Client: What stands out at this site on the bacterial YbhB/YbcL family Raf kinase inhibitor-like protein?

Consultant: A phenylalanine on a target loop, which our minibinder surrounds with side chains from two helices.

Client: The target sequence is: MDISSPAFNDGGFIPDNYTCTSYNLSPPLKWDDVPAGTESFALICDDPDAPFGTWVHWVIFNIPKDVRSLDENVLKVSHLDNGIMQGINSFGKFGYGGPCPPPGSAHHYFFKLYALDKNLRITGEITGEKLISAIKGHILEETQLVGLYRR

The starting binder is: NSNLSPGERRKRRLEEMLASVLDQQDLVKGHKKLLRARYLRMLREQAGGGSLSEREKQEKIQEYKDYMTFHNALQRHLKREKARLKELLRQQ

In silico complex, binder last:
Amino acid sequence: MDISSPAFNDGGFIPDNYTCTSYNLSPPLKWDDVPAGTESFALICDDPDAPFGTWVHWVIFNIPKDVRSLDENVLKVSHLDNGIMQGINSFGKFGYGGPCPPPGSAHHYFFKLYALDKNLRITGEITGEKLISAIKGHILEETQLVGLYRR
Amino acid sequence: NSNLSPGERRKRRLEEMLASVLDQQDLVKGHKKLLRARYLRMLREQAGGGSLSEREKQEKIQEYKDYMTFHNALQRHLKREKARLKELLRQQ
């Protein structure tokens, strides 16, 4: 399973449109080579370079098993039309919150895609840590796309 | 888009810029809130016999202060930009 973006290369810089310096849109994503037995996908975007612990930028889950892409600018709500759900990021908001570091060294932003053997039945607001705990033992395959950003 | 008058295109562009400023304000507020909570937790843990040297603790304190100084300046800038864009939209 491979994840990529039409907007930036793996290990490349994230365009400003997907960061707090501009429109703060979620980037477009696509993936292929999905393992047999996949019932849903989950994705977490995080920055381990943030001070005082990893910063979670995006929690999205229950992506249908036949879906192979997300368009840019996913709506920042807890429930999307096709059964997709989003959790609370480290900014305290649903959906995507882009890179917003102060001037300095580039940070690494990991878009981690998980192919799952089930749909998740989650009530209430979920964080990245709670999502990881809920999918433990249900991950068929994991892949990642790495973006860089600095001011 | 191609069917909009020049005035309608200007207004749409100003509205998009204002929405971006409002979203940036929300991100900065959330960033400061969680960072402050994590910083205060670090201070409590060190007072309870944490593993950081005094130098490492002072480095963490300075890193927090630098982050807050930047985000406070960004908040002031965003407040001015919001006011400017609202005035331009009122004039449309």

How should I read the trials?

Consultant: Structures and binding effects are all computed, so they may be mistaken. Each trial makes a mutation in the best binder so far, the incumbent, and is compared with it.

Client: What does arginine 38 to glutamate do?

Consultant: The calculation strongly disfavors it. In the first helix, Arg38 lies against that phenylalanine, the target's Phe52, and hydrogen bonds to the backbone of Gly53 and Thr54. Glutamate cannot donate those bonds, which may explain why no reliable bound arrangement emerges.

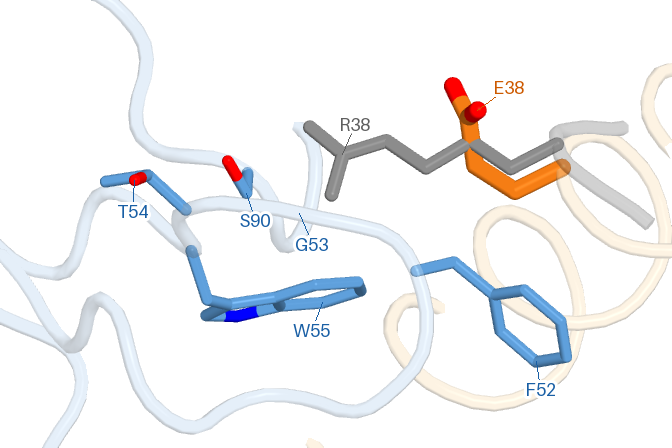
Arginine 38 to glutamate near Phe52, Gly53 and Thr54, with the old side chain gray, the new orange and target residues blue. The close-ups each come from a single predicted structure, whose polar contacts are dashed; the discussion ignores those that don't recur across predictions.

Client: And histidine 31 to glutamine?

Consultant: This is expected to be a stronger binder, and it becomes the incumbent. Gln31, in the first helix, keeps histidine's contacts with the target's Trp55 and Phe91 and adds a hydrogen bond to the Cys100 backbone. Its flexible amide may fit better beside those aromatic rings.

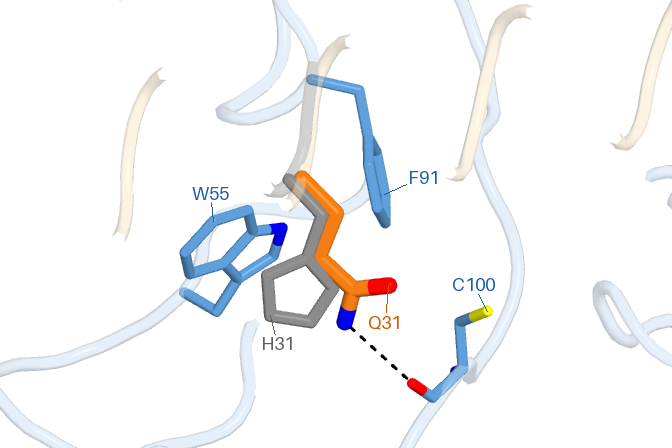
Histidine 31 to glutamine beside the target's Trp55, Phe91 and Cys100.

Client: What about phenylalanine 70 to serine, in the second helix?

Consultant: The modelled interaction gets much stronger, so serine is carried forward. Phenylalanine rests on the target's Pro102, Pro103 and Arg151; serine keeps Pro102 and hydrogen bonds to Arg151. A small polar group seems to suit this spot. Elsewhere, the binder's Asp26 gains a salt bridge to the target's Lys93, while Gln31 loses its new hydrogen bond.

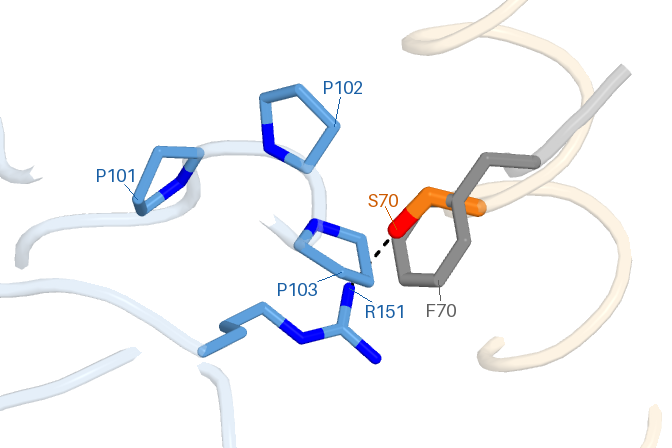
Phenylalanine 70 to serine near the target's Pro102, Pro103 and Arg151.

Client: How does aspartate 23 to glutamate fare?

Consultant: It is expected to be a weaker binder. Both acids, on the first helix, hydrogen bond to the target's Asn24 and form a salt bridge with Lys76. However, the binder's Leu27 loses the target's Gly97 and Cys100, so the extra length may displace the helix.

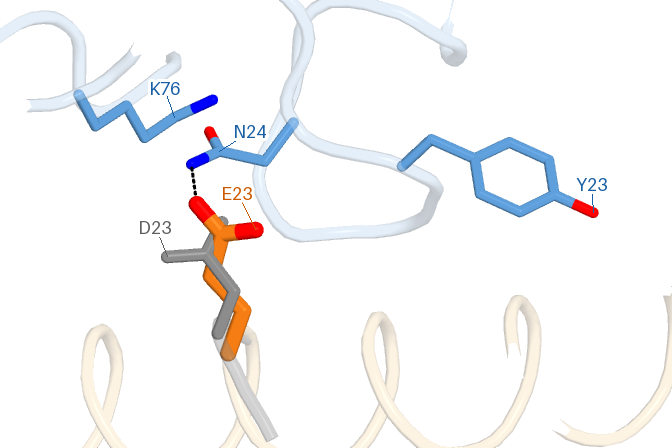
Aspartate 23 to glutamate beside the target's Asn24 and Lys76.

Client: Leucine 74 to arginine?

Consultant: That is heavily disfavored by the calculation. Leu74, in the second helix, only grazes the target's Cys20, Cys100 and Arg151. Arginine hydrogen bonds to the Cys20 backbone but brings positive charge close to Arg151, and repulsion probably outweighs the bond.

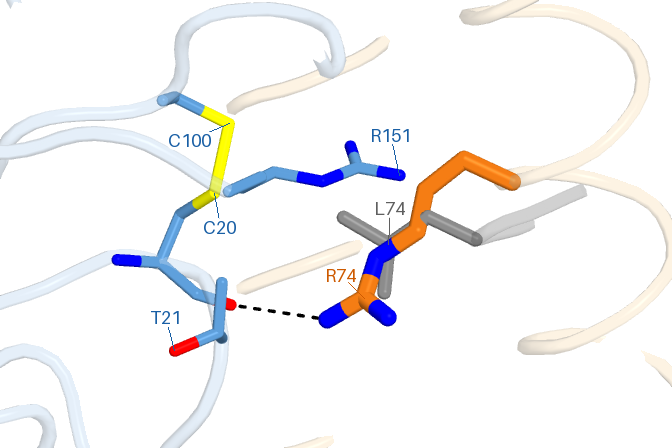
Leucine 74 to arginine near the target's Cys20, Cys100 and Arg151.

Client: What happens with leucine 27 to methionine?

Consultant: The modelled interaction gets weaker. Leu27 sits in the first helix against the target's Phe91, Gly97 and Cys100. Methionine trades Cys100 for Cys20 and Asn24, and the binder's Asp23 loses its salt bridge. Leucine's compact, branched shape may seat the helix better.

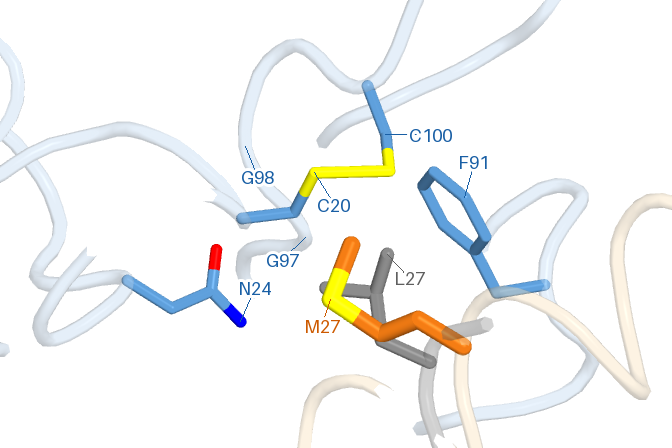
Leucine 27 to methionine among the target's Cys20, Asn24, Phe91, Gly97 and Cys100.

Client: And serine 70 to glutamate?

Consultant: Expect a much weaker binder from the calculation. Glutamate still touches the target's Pro102, but loses serine's hydrogen bond to Arg151 and forms no salt bridge with it. Like phenylalanine, it may be too large here.

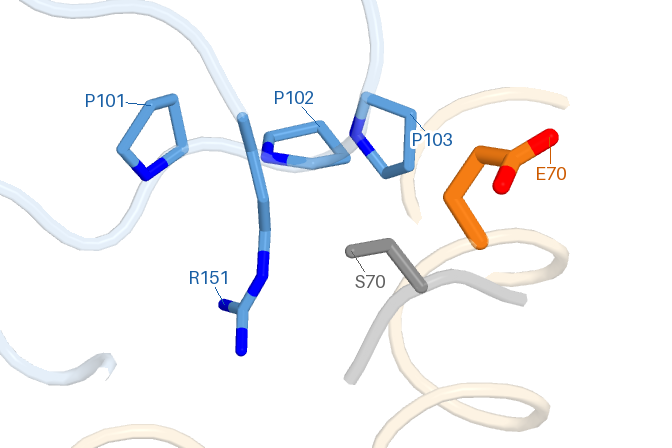
Serine 70 to glutamate near the target's Pro102 and Arg151.

Client: Does valine 28 to isoleucine change anything?

Consultant: The modelled interaction is essentially unchanged, so valine stays. Either side chain at this first-helix position just brushes the target's Cys100, and the extra carbon finds no new partner.

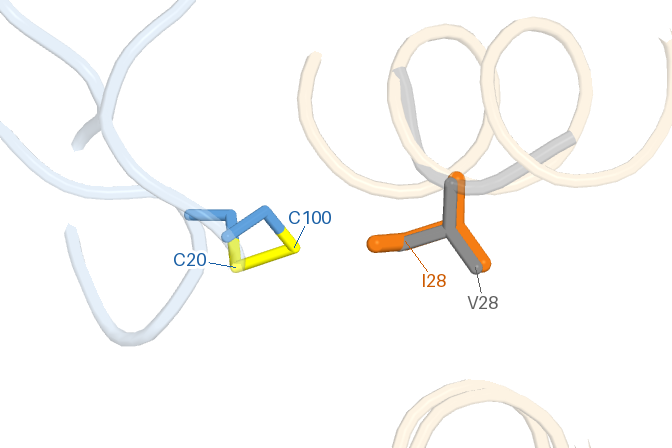
Valine 28 to isoleucine near the target's Cys20 and Cys100.

Client: How about leucine 34 to glutamine?

Consultant: The calculation has no real preference, and leucine remains. From the first helix, leucine contacts the target's Trp55 and Ser90. Glutamine keeps only Trp55, but the binder's Arg38 gains a hydrogen bond to Ser90, which may compensate.

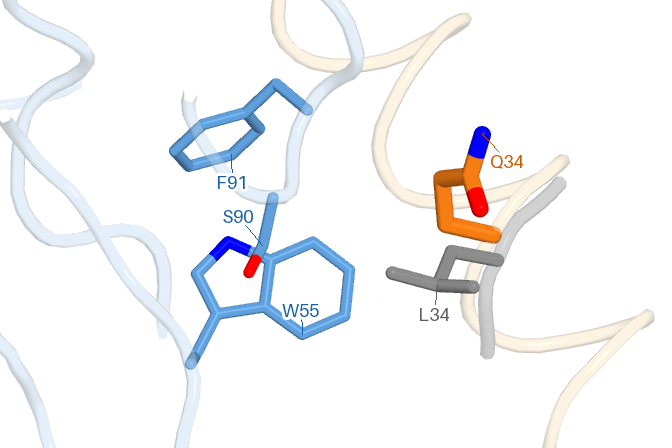
Leucine 34 to glutamine beside the target's Trp55 and Ser90.

Client: Aspartate 23 to alanine?

Consultant: The modelled interaction gets far weaker. Alanine makes no lasting contact, giving up both the hydrogen bond to the target's Asn24 and the salt bridge with Lys76. Those polar links appear to be an important anchor.

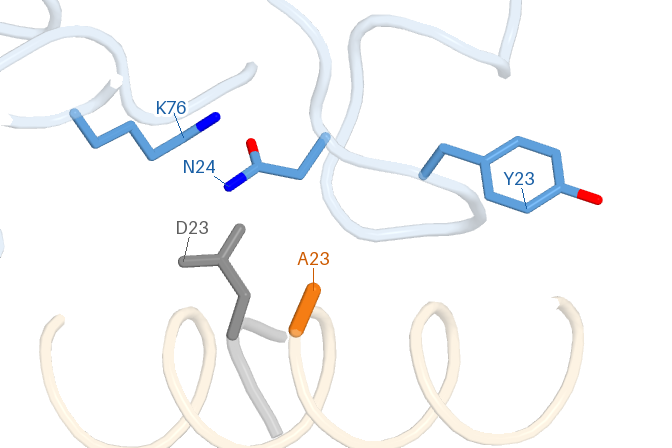
Aspartate 23 to alanine near the target's Asn24 and Lys76.

Client: What comes of glutamine 24 to arginine?

Consultant: It is favored by the calculation and becomes the incumbent. Gln24, in the first helix, hydrogen bonds to the target backbone at Cys20 and Ser22. Arginine keeps those bonds and adds one to Thr21. Its broad guanidinium group probably suits a loop that offers backbone carbonyls.

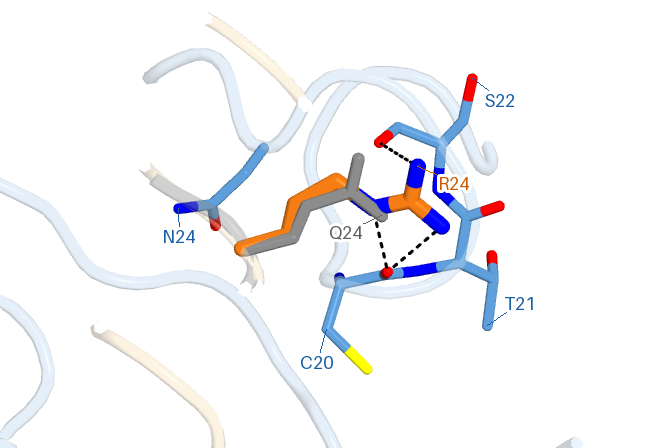
Glutamine 24 to arginine beside the target's Cys20, Thr21 and Ser22.

Client: And leucine 74 to lysine?

Consultant: This one is expected to be a weaker binder. Lysine presses against the target's Cys20 and Cys100, which leucine hardly reaches, but it puts positive charge near Arg151. As with arginine here, repulsion is the likely cost.

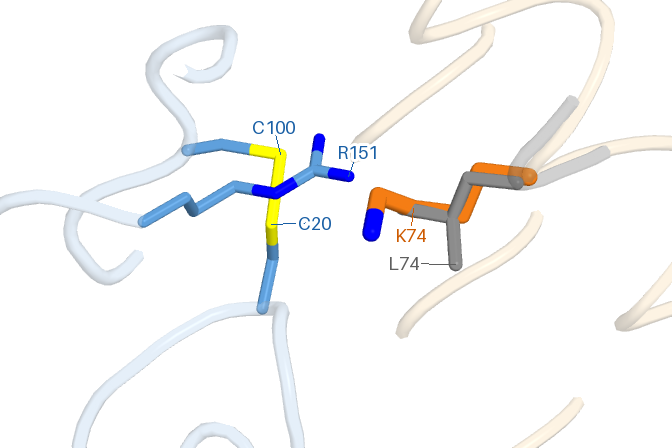
Leucine 74 to lysine near the target's Cys20, Cys100 and Arg151.

Client: What about lysine 60 to arginine?

Consultant: Predicted binding stays about level, so lysine is kept. Both reach from the second helix to lie against the target's Phe52. Arginine adds a hydrogen bond to the Pro51 backbone, without a clear benefit.

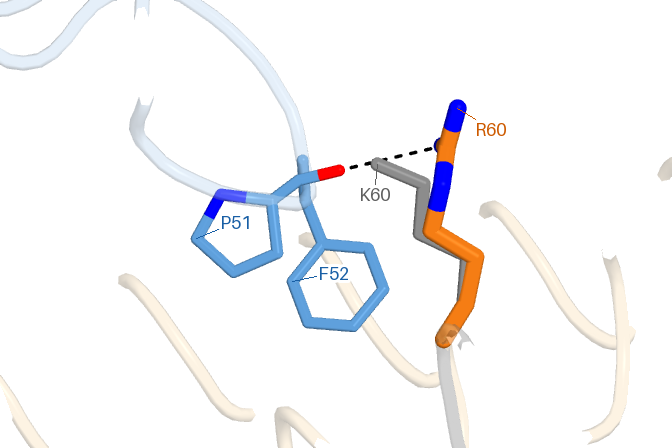
Lysine 60 to arginine beside the target's Pro51 and Phe52.

Client: How does leucine 27 to alanine do?

Consultant: The calculation disfavors it. Alanine still meets the target's Phe91 but falls short of Gly97 and Cys100, presumably leaving empty the space that leucine fills.

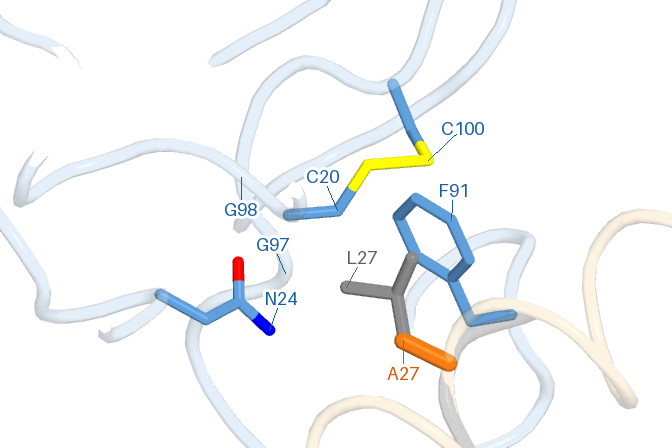
Leucine 27 to alanine near the target's Phe91, Gly97 and Cys100.

Client: Aspartate 23 to tyrosine?

Consultant: That is expected to be a much weaker binder. Tyrosine leans on the target's Asn24 and Lys76 without aspartate's hydrogen bond or salt bridge, and the binder's Arg24 loses its hold on the target's Ser22. Taken with glutamate and alanine, this suggests that both charge and short length matter.

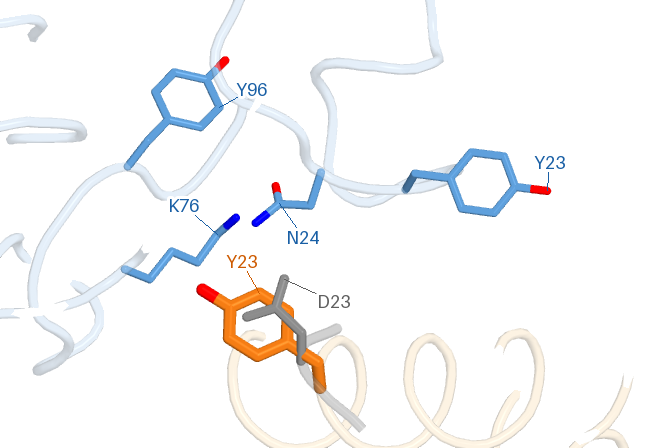
Aspartate 23 to tyrosine beside the target's Asn24 and Lys76.

Client: What does arginine 24 to alanine do?

Consultant: The modelled interaction weakens sharply. Alanine scarcely reaches the target's Cys20, and arginine's hydrogen bonds to the backbone of Cys20, Thr21 and Ser22 vanish. The position seems to need a long hydrogen bond donor.

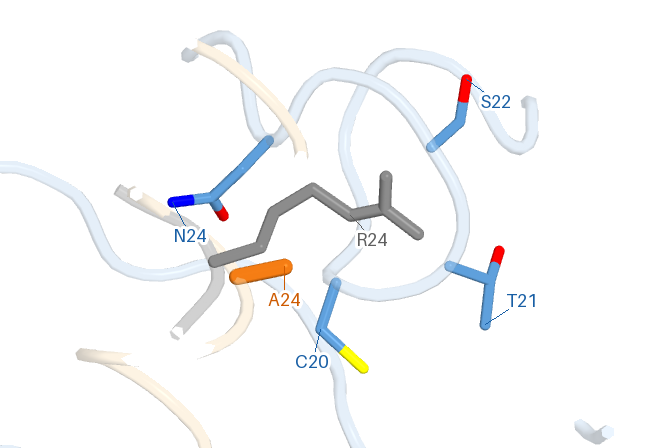
Arginine 24 to alanine near the target's Cys20, Thr21 and Ser22.

Client: And leucine 27 to tyrosine?

Consultant: It is strongly disfavored by the calculation. Tyrosine keeps the target's Phe91 and Gly97, trades Cys100 for Lys93 and hydrogen bonds to the Tyr96 backbone. Meanwhile, the binder's Asp23 and Arg24 lose their bonds to the target's Asn24 and Thr21, respectively. The bulky ring probably pushes those neighbors out of place.

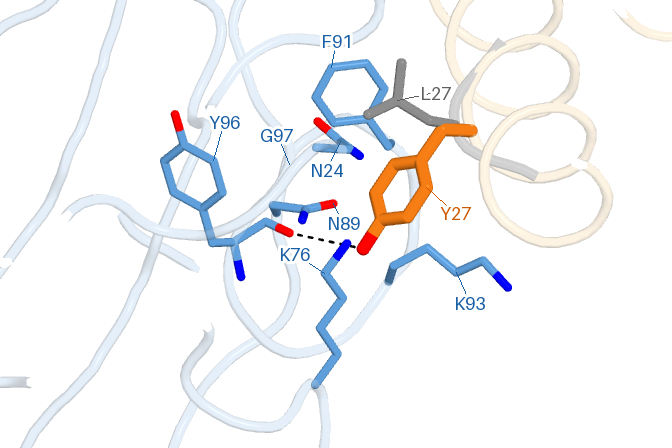
Leucine 27 to tyrosine among the target's Phe91, Lys93, Tyr96 and Gly97.

Client: Which design comes out best overall?

Consultant: The one combining histidine 31 to glutamine, phenylalanine 70 to serine and glutamine 24 to arginine. It is expected to be a much stronger binder than the starting design, and its interface is predicted with confidence.

Its sequence is: NSNLSPGERRKRRLEEMLASVLDRQDLVKGQKKLLRARYLRMLREQAGGGSLSEREKQEKIQEYKDYMTSHNALQRHLKREKARLKELLRQQ

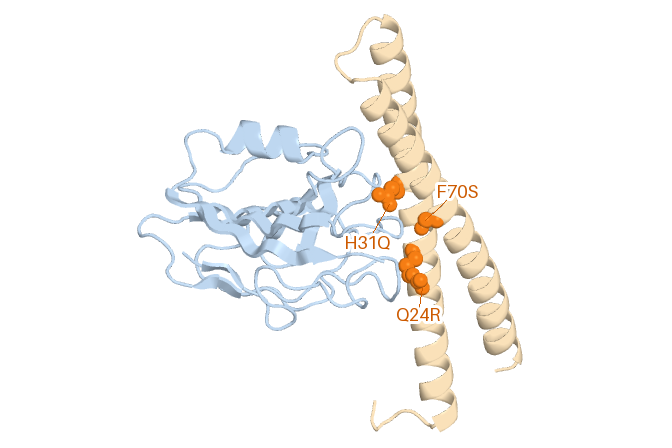
The final complex, with the target pale blue, the binder pale orange and the side chains that differ from the start as orange spheres.

Client: So what does this target want from a binder?

Consultant: On the first helix, the predictions favor a short acid at 23 for the target's Asn24 and Lys76, and arginines at 24 and 38 to bond to its loop backbones. They prefer leucine at 27 against the target's Phe91, Gly97 and Cys100, and glutamine at 31 beside Trp55. On the second helix, they favor small, neutral serine at 70, next to the target's Pro102 and Arg151.

The binder's Leu35, Tyr39, Met42 and Tyr64 also enclose the target's Phe52, and its Tyr67 lies against target prolines, though no trial tests them. Positions 28, 34 and 60 tolerate the substitutions tried.

The predictions argue against positive charge at 74, an acid at 38, bulk at 70, trimming 23, 24 or 27 to alanine, and enlarging 23 or 27. A new hydrogen bond is not enough when it comes with repulsion or unsettles the neighboring anchors.